Scientist: The starting design is a 76-residue helical minibinder aimed at a RelE/ParE family toxin, part of a type II toxin-antitoxin system from an unclassified Adlercreutzia.

Target: MRPREVLLLDDAIADLRDIRQHIYEVSRSRTVADKYLKRLRYGLRHLDYTAEACPRYRREDGGETPYRFTPLGHYIAFFIVEDDVVKVDRILHSRRDFGRALGGSGLGYN

Starting binder: DIIEAIAEFMAQALKEGKSVEEIVEVMSANSDGFHDFVEEGPELEKAVSEKLDKKERKKFKKVFKKLKKRAEEALQ

Predicted starting complex, target first:
């Protein structure tokens, strides 16, 4: 494995802000929310070496996608591996409907 | 649930033919998932095994053994 730059795309950045807000609302603690986000970002940093070892994400019907995935606590990071970069597209709760969230139209989750 | 997410990750990696070393490296780099092997190992082992066929389970046993060893070393 060789190192790649890990880039958070706009949707992943927005997902992290939403996660931070959710943790803040549940815990009522800015410190707890910030520490949780710090752990998530640390886990994402390891994709610089590990991205190609992560499995590909396939839809429930067996359809292929361009995504690979890795668990991050109660969330799943979805990313695309390119020559010199790992592009993190989404960071979604492990119980969410990934087909809808990963850029399918509402019709993609039938 | 974290156990289900990790089990799906490991099962899918095994089904893709990832090497024992590749899976161990990814799991070792993820410290939160790594600590789950220390505390919830039997439950995780069951969840992964239920997703695998006989050949895949043989490979999984090698992965699990190496992860447990690394987890024990990390606790020193």

How does it sit?

Colleague: Every structure and binding outcome here is computed, with nothing measured. The binder's first helix lays F9 against target C54, P55, F69, T70 and P71. Binder E16, K18 and N30 hydrogen-bond to the target backbone, while V26 in the second helix rests on target T50 and A53. Each candidate is compared with the template, the best design so far.

Scientist: Take L14→I in the first helix and F37→M in the third. Neither position steadily touches the target. Is the pair likely to make the binder stickier?

Colleague: No, likely unchanged, so the template stays. The replacements make no steady contact either, and the fold seems to tolerate these hydrophobic swaps.

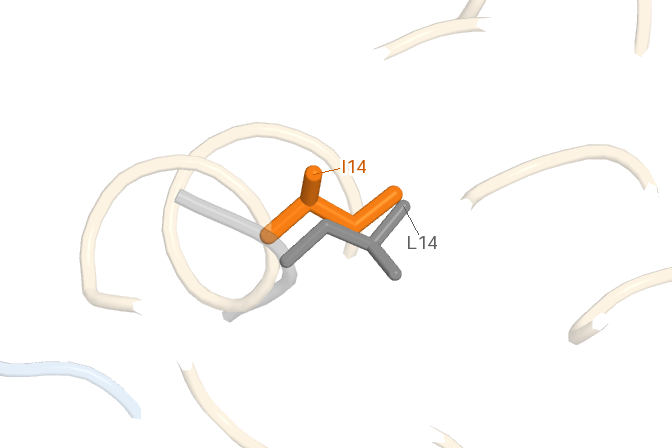
Binder L14→I, with no target residue near enough to draw; close-ups show old side chains in gray, new ones in orange and target residues in blue. Dashes in these pictures mark polar contacts in a single prediction; the text counts only contacts that most of the models share.

Scientist: Next come E8→A and D32→E. First-helix E8 grazes target F69, and third-helix D32 grazes target R39. Is this variant a stronger binder?

Colleague: No, it is predicted to be equivalent and isn't adopted. A8 still skims F69 and the longer E32 rests against R39, but binder I2 leaves target G73. Those shifts may simply offset each other.

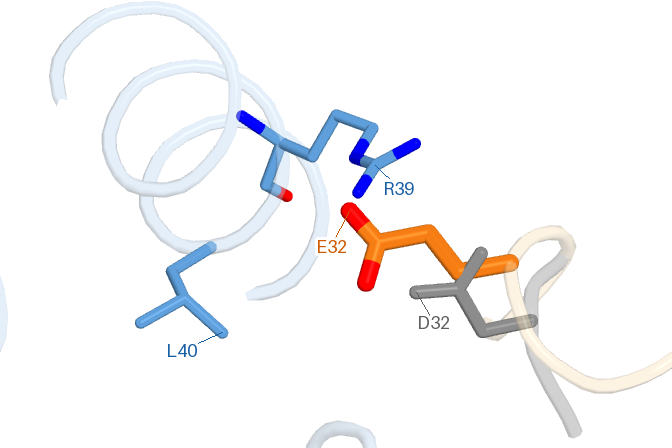
Binder D32→E beside target R39 and L40.

Scientist: D1, at the binder's tip, brushes target S94 and R95, and first-helix A5 brushes target P71, I76 and S94. D1→S with A5→I: keep or toss?

Colleague: Keep; predicted binding improves, making this the template. S1 has no steady contact, while I5 settles against I76 and S94. Binder I2 loses target G73, and Q12 loses target F69. Isoleucine plausibly fills space that alanine leaves empty, though the edits share the credit.

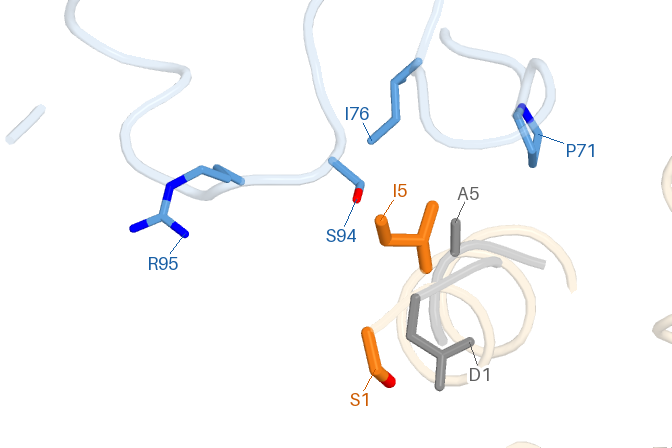
Binder A5→I and D1→S with target P71, I76, S94 and R95.

Scientist: What about F9→L with K18→Y? F9 covers the target patch around P55 and F69. Loop residue K18 hydrogen-bonds to target E52's backbone and touches A53, near the target's similarly positive R68. Does the pair reduce affinity?

Colleague: Yes, predicted affinity falls sharply, and no reliable bound structure emerges. Leucine may cover too little of the patch, or tyrosine may fit the loop poorly.

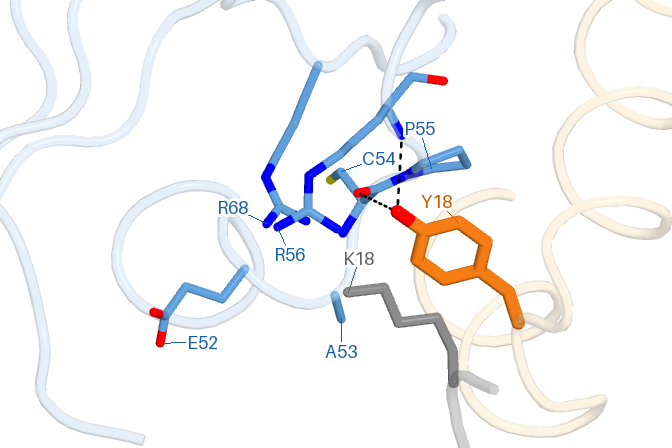
Binder K18→Y near target E52, A53, C54, P55, R56 and R68.

Scientist: In this template, D32 forms a salt bridge with target R39. Is D32→W likely to make the binder stickier?

Colleague: No, likely less sticky, and its placement becomes uncertain. Tryptophan cannot pair charges with arginine, which probably explains the loss, though its bulk could also matter.

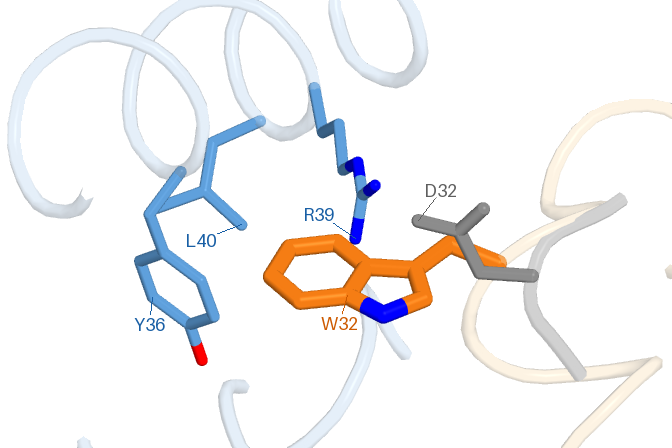
Binder D32→W beside target Y36, R39 and L40.

Scientist: Suppose K18→Y accompanies D32→W, changing the residues that meet target E52 and R39. Is that variant stronger than the template?

Colleague: No, it is predicted to be far weaker, with no dependable binding arrangement. The drop exceeds that for D32→W alone, suggesting tyrosine at 18 adds harm of its own.

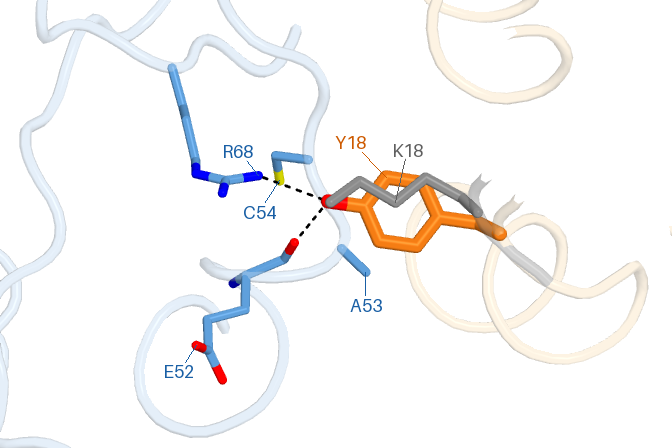
Binder K18→Y near target E52, A53, C54 and R68.

Scientist: E22, in the second helix, leans on target A53. E22→L: keep or toss?

Colleague: Toss; predicted binding worsens greatly, and the binder finds no convincing position. Leucine might seem a natural neighbor for alanine, and that small contact doesn't explain the result.

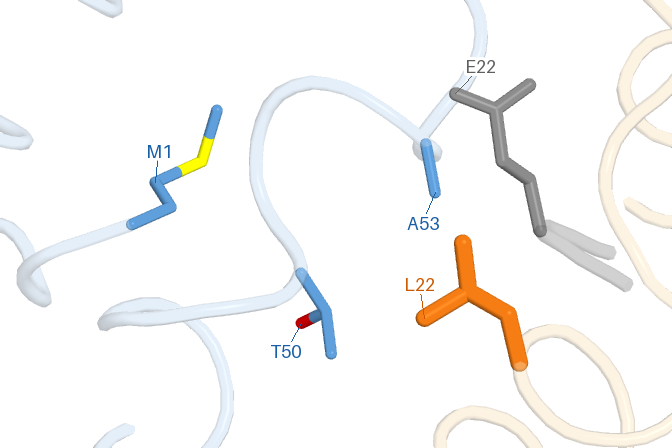
Binder E22→L near target M1, T50 and A53.

Scientist: Consider E8→K with E16→N. E8 skims target F69, while first-helix E16 lies against target P55 and R56 and hydrogen-bonds to R56's backbone. Does affinity suffer?

Colleague: Yes, modelled affinity drops steeply, leaving no trustworthy complex. The shorter asparagine may miss the backbone, and the pair makes the binder more positive near target arginines. Either could be responsible.

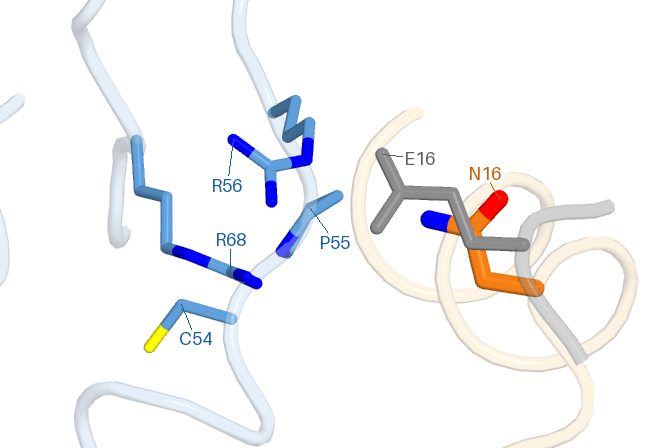
Binder E16→N near target C54, P55, R56 and R68.

Scientist: G33, in the third helix, has no steady target contact. Is G33→A likely to make the binder stickier?

Colleague: Yes, likely much stickier, and it becomes the template. A33 makes no steady contact itself, but binder Q12 regains target F69 and binder N30 picks up target H46. Alanine favors helices more than glycine does, so it may steady the region holding N30 and D32.

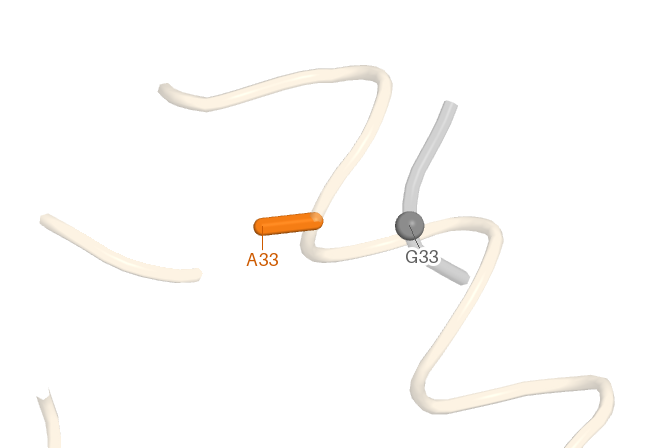
Binder G33→A, with no target residue within drawing range.

Scientist: Now S1→Q and K18→Q. S1 brushes target S94, and K18 still meets target E52 and A53, close to R68. Is this a stronger binder?

Colleague: No, much weaker by prediction. Q1 has no steady contact, but Q18 preserves the E52 hydrogen bond and A53 contact without the charge repulsion. Binder D32 even gains a hydrogen bond to target G73's backbone. The contacts don't account for the decline.

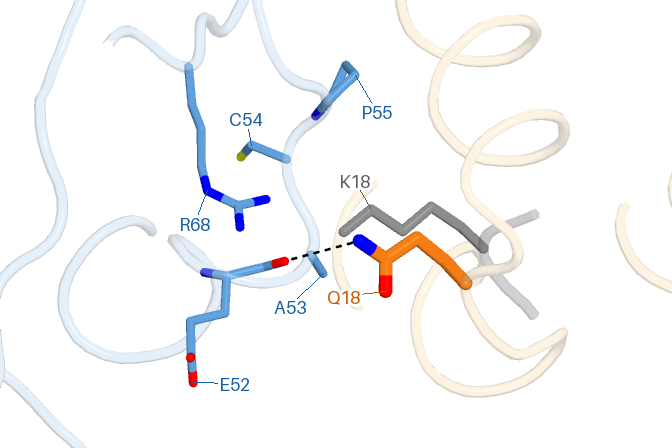
Binder K18→Q with target E52, A53, C54, P55 and R68.

Scientist: F9 sits on its patch, and second-helix A29 touches target H46. F9→Y with A29→D: keep or toss?

Colleague: Toss; computed binding is far worse, with no credible docking. Burying either tyrosine's hydroxyl or aspartate's charge could be costly, and their effects can't be separated here.

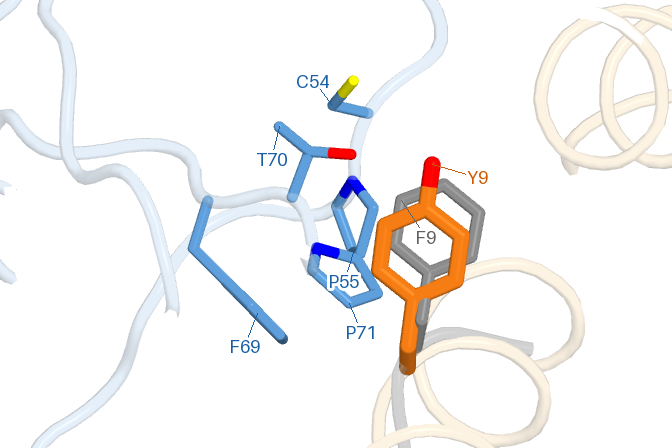
Binder F9→Y against target C54, P55, F69, T70 and P71.

Scientist: I5 now nestles among target P71, H74, I76 and S94. Does I5→L reduce affinity?

Colleague: Yes, predicted affinity decreases greatly. L5 retains only I76, and binder Q12 loses target F69. Leucine is the same size but branches farther from the backbone, so shape appears to matter.

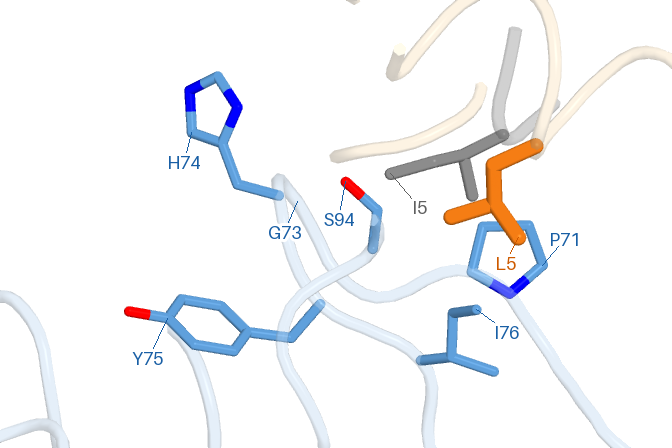
Binder I5→L among target P71, G73, H74, Y75, I76 and S94.

Scientist: In the first helix, E8 only skims target F69, and M10 has no steady target contact. Are E8→M and M10→L likely to make the binder stickier?

Colleague: Yes, likely stickier, and both enter the template. M8 lies against F69, L10 stays clear of the target, and binder E22 leaves target A53. Methionine's flexible, nonpolar chain suits an aromatic neighbor, although L10 could be helping within the fold.

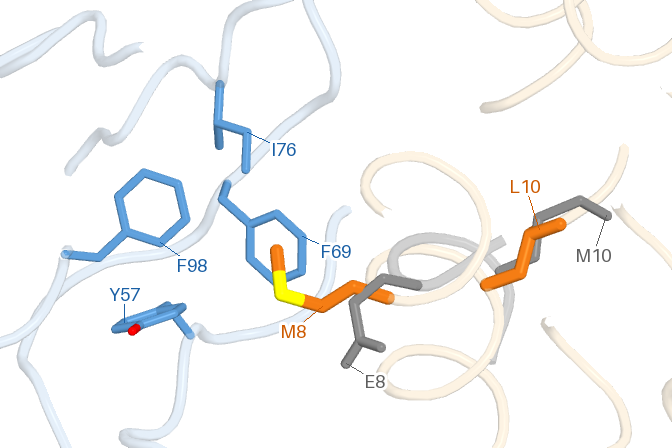
Binder E8→M and M10→L, with target Y57, F69, I76 and F98.

Scientist: I5→A and M8→E restore the starting residues at the target's I76 pocket and at its F69. Is that variant stronger?

Colleague: No, it is expected to be far weaker. A5 touches only I76, while E8 still reaches F69. An underfilled pocket and a charge beside the ring could both contribute.

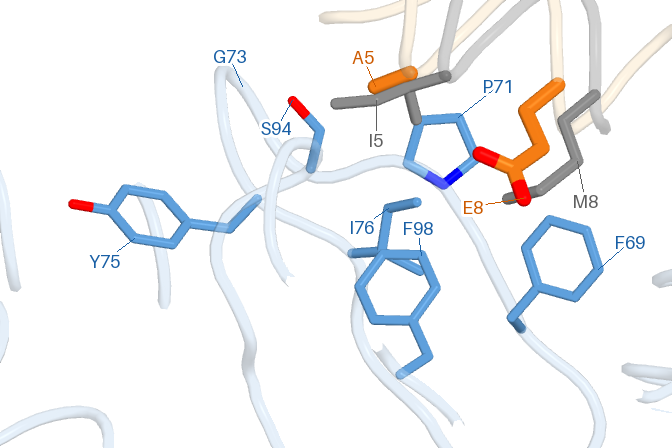
Binder I5→A and M8→E with target F69, P71, I76, S94 and F98.

Scientist: Take I5→M alone, where isoleucine touches target P71, H74, I76 and S94. Keep or toss?

Colleague: Toss; modelled binding worsens greatly. M5 keeps I76 and reaches target F98, but gives up the rest. Binder M8, E22 and A29 gain target Y57, A53 and H46 respectively, while Q12 loses F69 and N30 loses H46. The unbranched chain apparently fits the pocket poorly and shifts the interface.

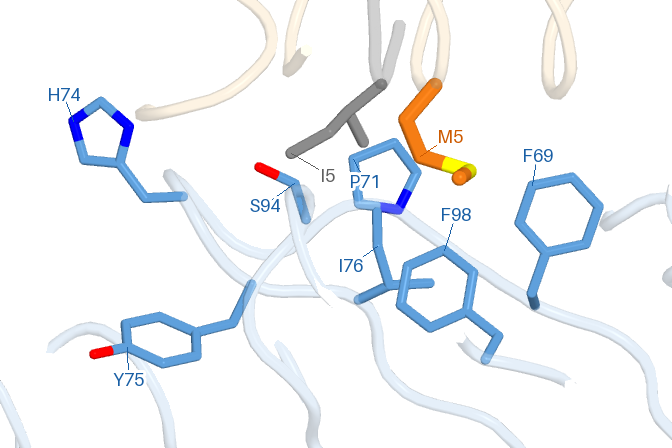
Binder I5→M with target P71, H74, I76, S94 and F98.

Scientist: How about E16→V with N30→D? E16 holds target P55 and R56. Loop residue N30 touches target H46 and hydrogen-bonds to T70 and the backbone of P71. Does the pair reduce affinity?

Colleague: Yes, predicted affinity falls heavily, and the bound position is unreliable. Valine's side chain cannot hydrogen-bond, and aspartate lacks asparagine's hydrogen-bond donor, so either might release a backbone anchor.

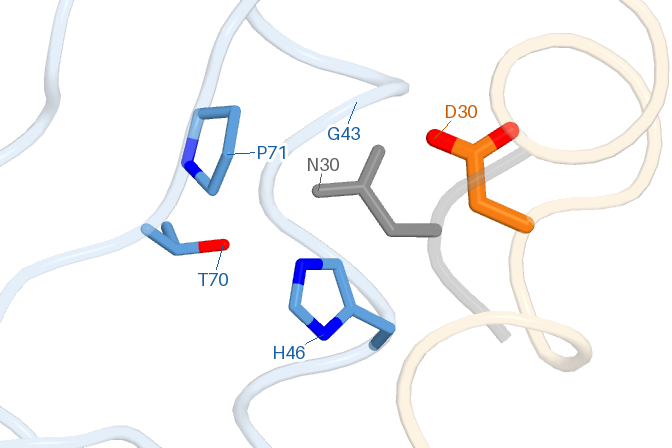
Binder N30→D, laid onto the earlier design's pose, with target G43, H46, T70 and P71.

Scientist: With I5 in its pocket and M8 on target F69, are I5→R and M8→I likely to make the binder stickier?

Colleague: No, likely far less sticky. R5 hydrogen-bonds to target H74's backbone and to H93, and touches Y75 and I76, but leaves P71 and S94. I8 meets target F69 and R95, and binder A29 gains target H46. The new bonds may not repay putting a charge in a largely nonpolar pocket, though I8 could share the blame.

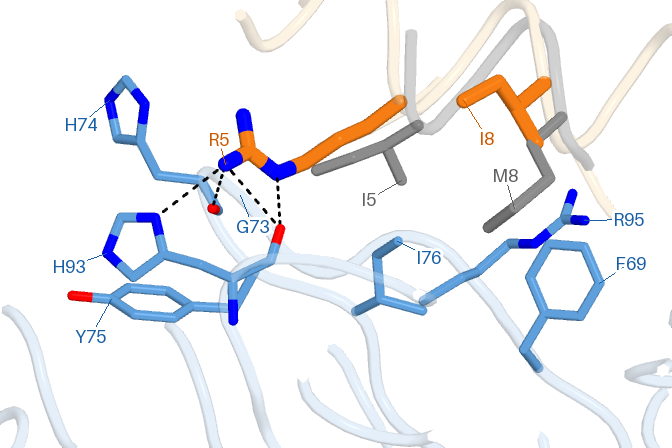
Binder I5→R and M8→I with target F69, H74, Y75, I76, H93 and R95.

Scientist: First-helix Q12 rests on target P55 and F69. Is the Q12→W variant a stronger binder?

Colleague: No, it is predicted to be equivalent, so the template stands. W12 keeps those neighbors and adds target Y57 and R58, while binder M8 reaches target F98. There seems to be room for the ring, but little reward.

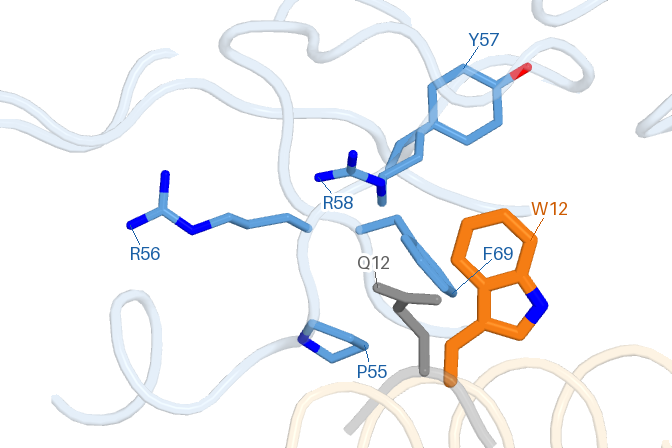
Binder Q12→W with target P55, R56, Y57, R58 and F69.

Scientist: Which design is best overall?

Colleague: The one carrying D1→S, A5→I, E8→M, M10→L and G33→A. Its interface is confidently modelled, and its predicted binding is far better than the starting design's.

Final binder: SIIEIIAMFLAQALKEGKSVEEIVEVMSANSDAFHDFVEEGPELEKAVSEKLDKKERKKFKKVFKKLKKRAEEALQ

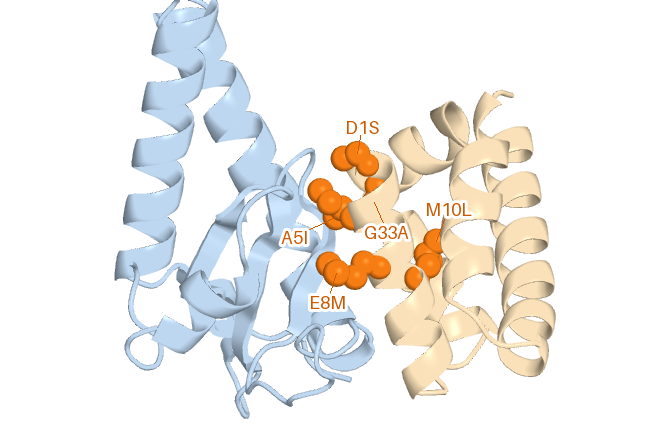
The final complex, with the target in pale blue, the binder in pale orange and side chains differing from the start as orange spheres.

Scientist: So what does this target want from a binder?

Colleague: The predictions favor a well-fitted nonpolar face on the binder's first helix. That means isoleucine at 5 among target P71, H74, I76 and S94, phenylalanine at 9 on the P55 and F69 patch, and probably methionine at 8 against F69. Position 12 accepts glutamine or tryptophan.

Around that face, they favor polar anchors: binder E16, K18 and N30 bonding to the target backbone, and an acidic residue at 32 facing target R39. The evidence for positions 8, 9, 16, 18 and 30 comes from paired edits, so it is less certain. Alanine at 33 is strongly favored, probably for supporting the binder's own helix.

They argue against replacing I5, even with similar hydrophobic residues, and against leucine at 22, tyrosine at 18 or tryptophan at 32. On this surface, a close fit and preserved anchors appear to matter more than added contacts.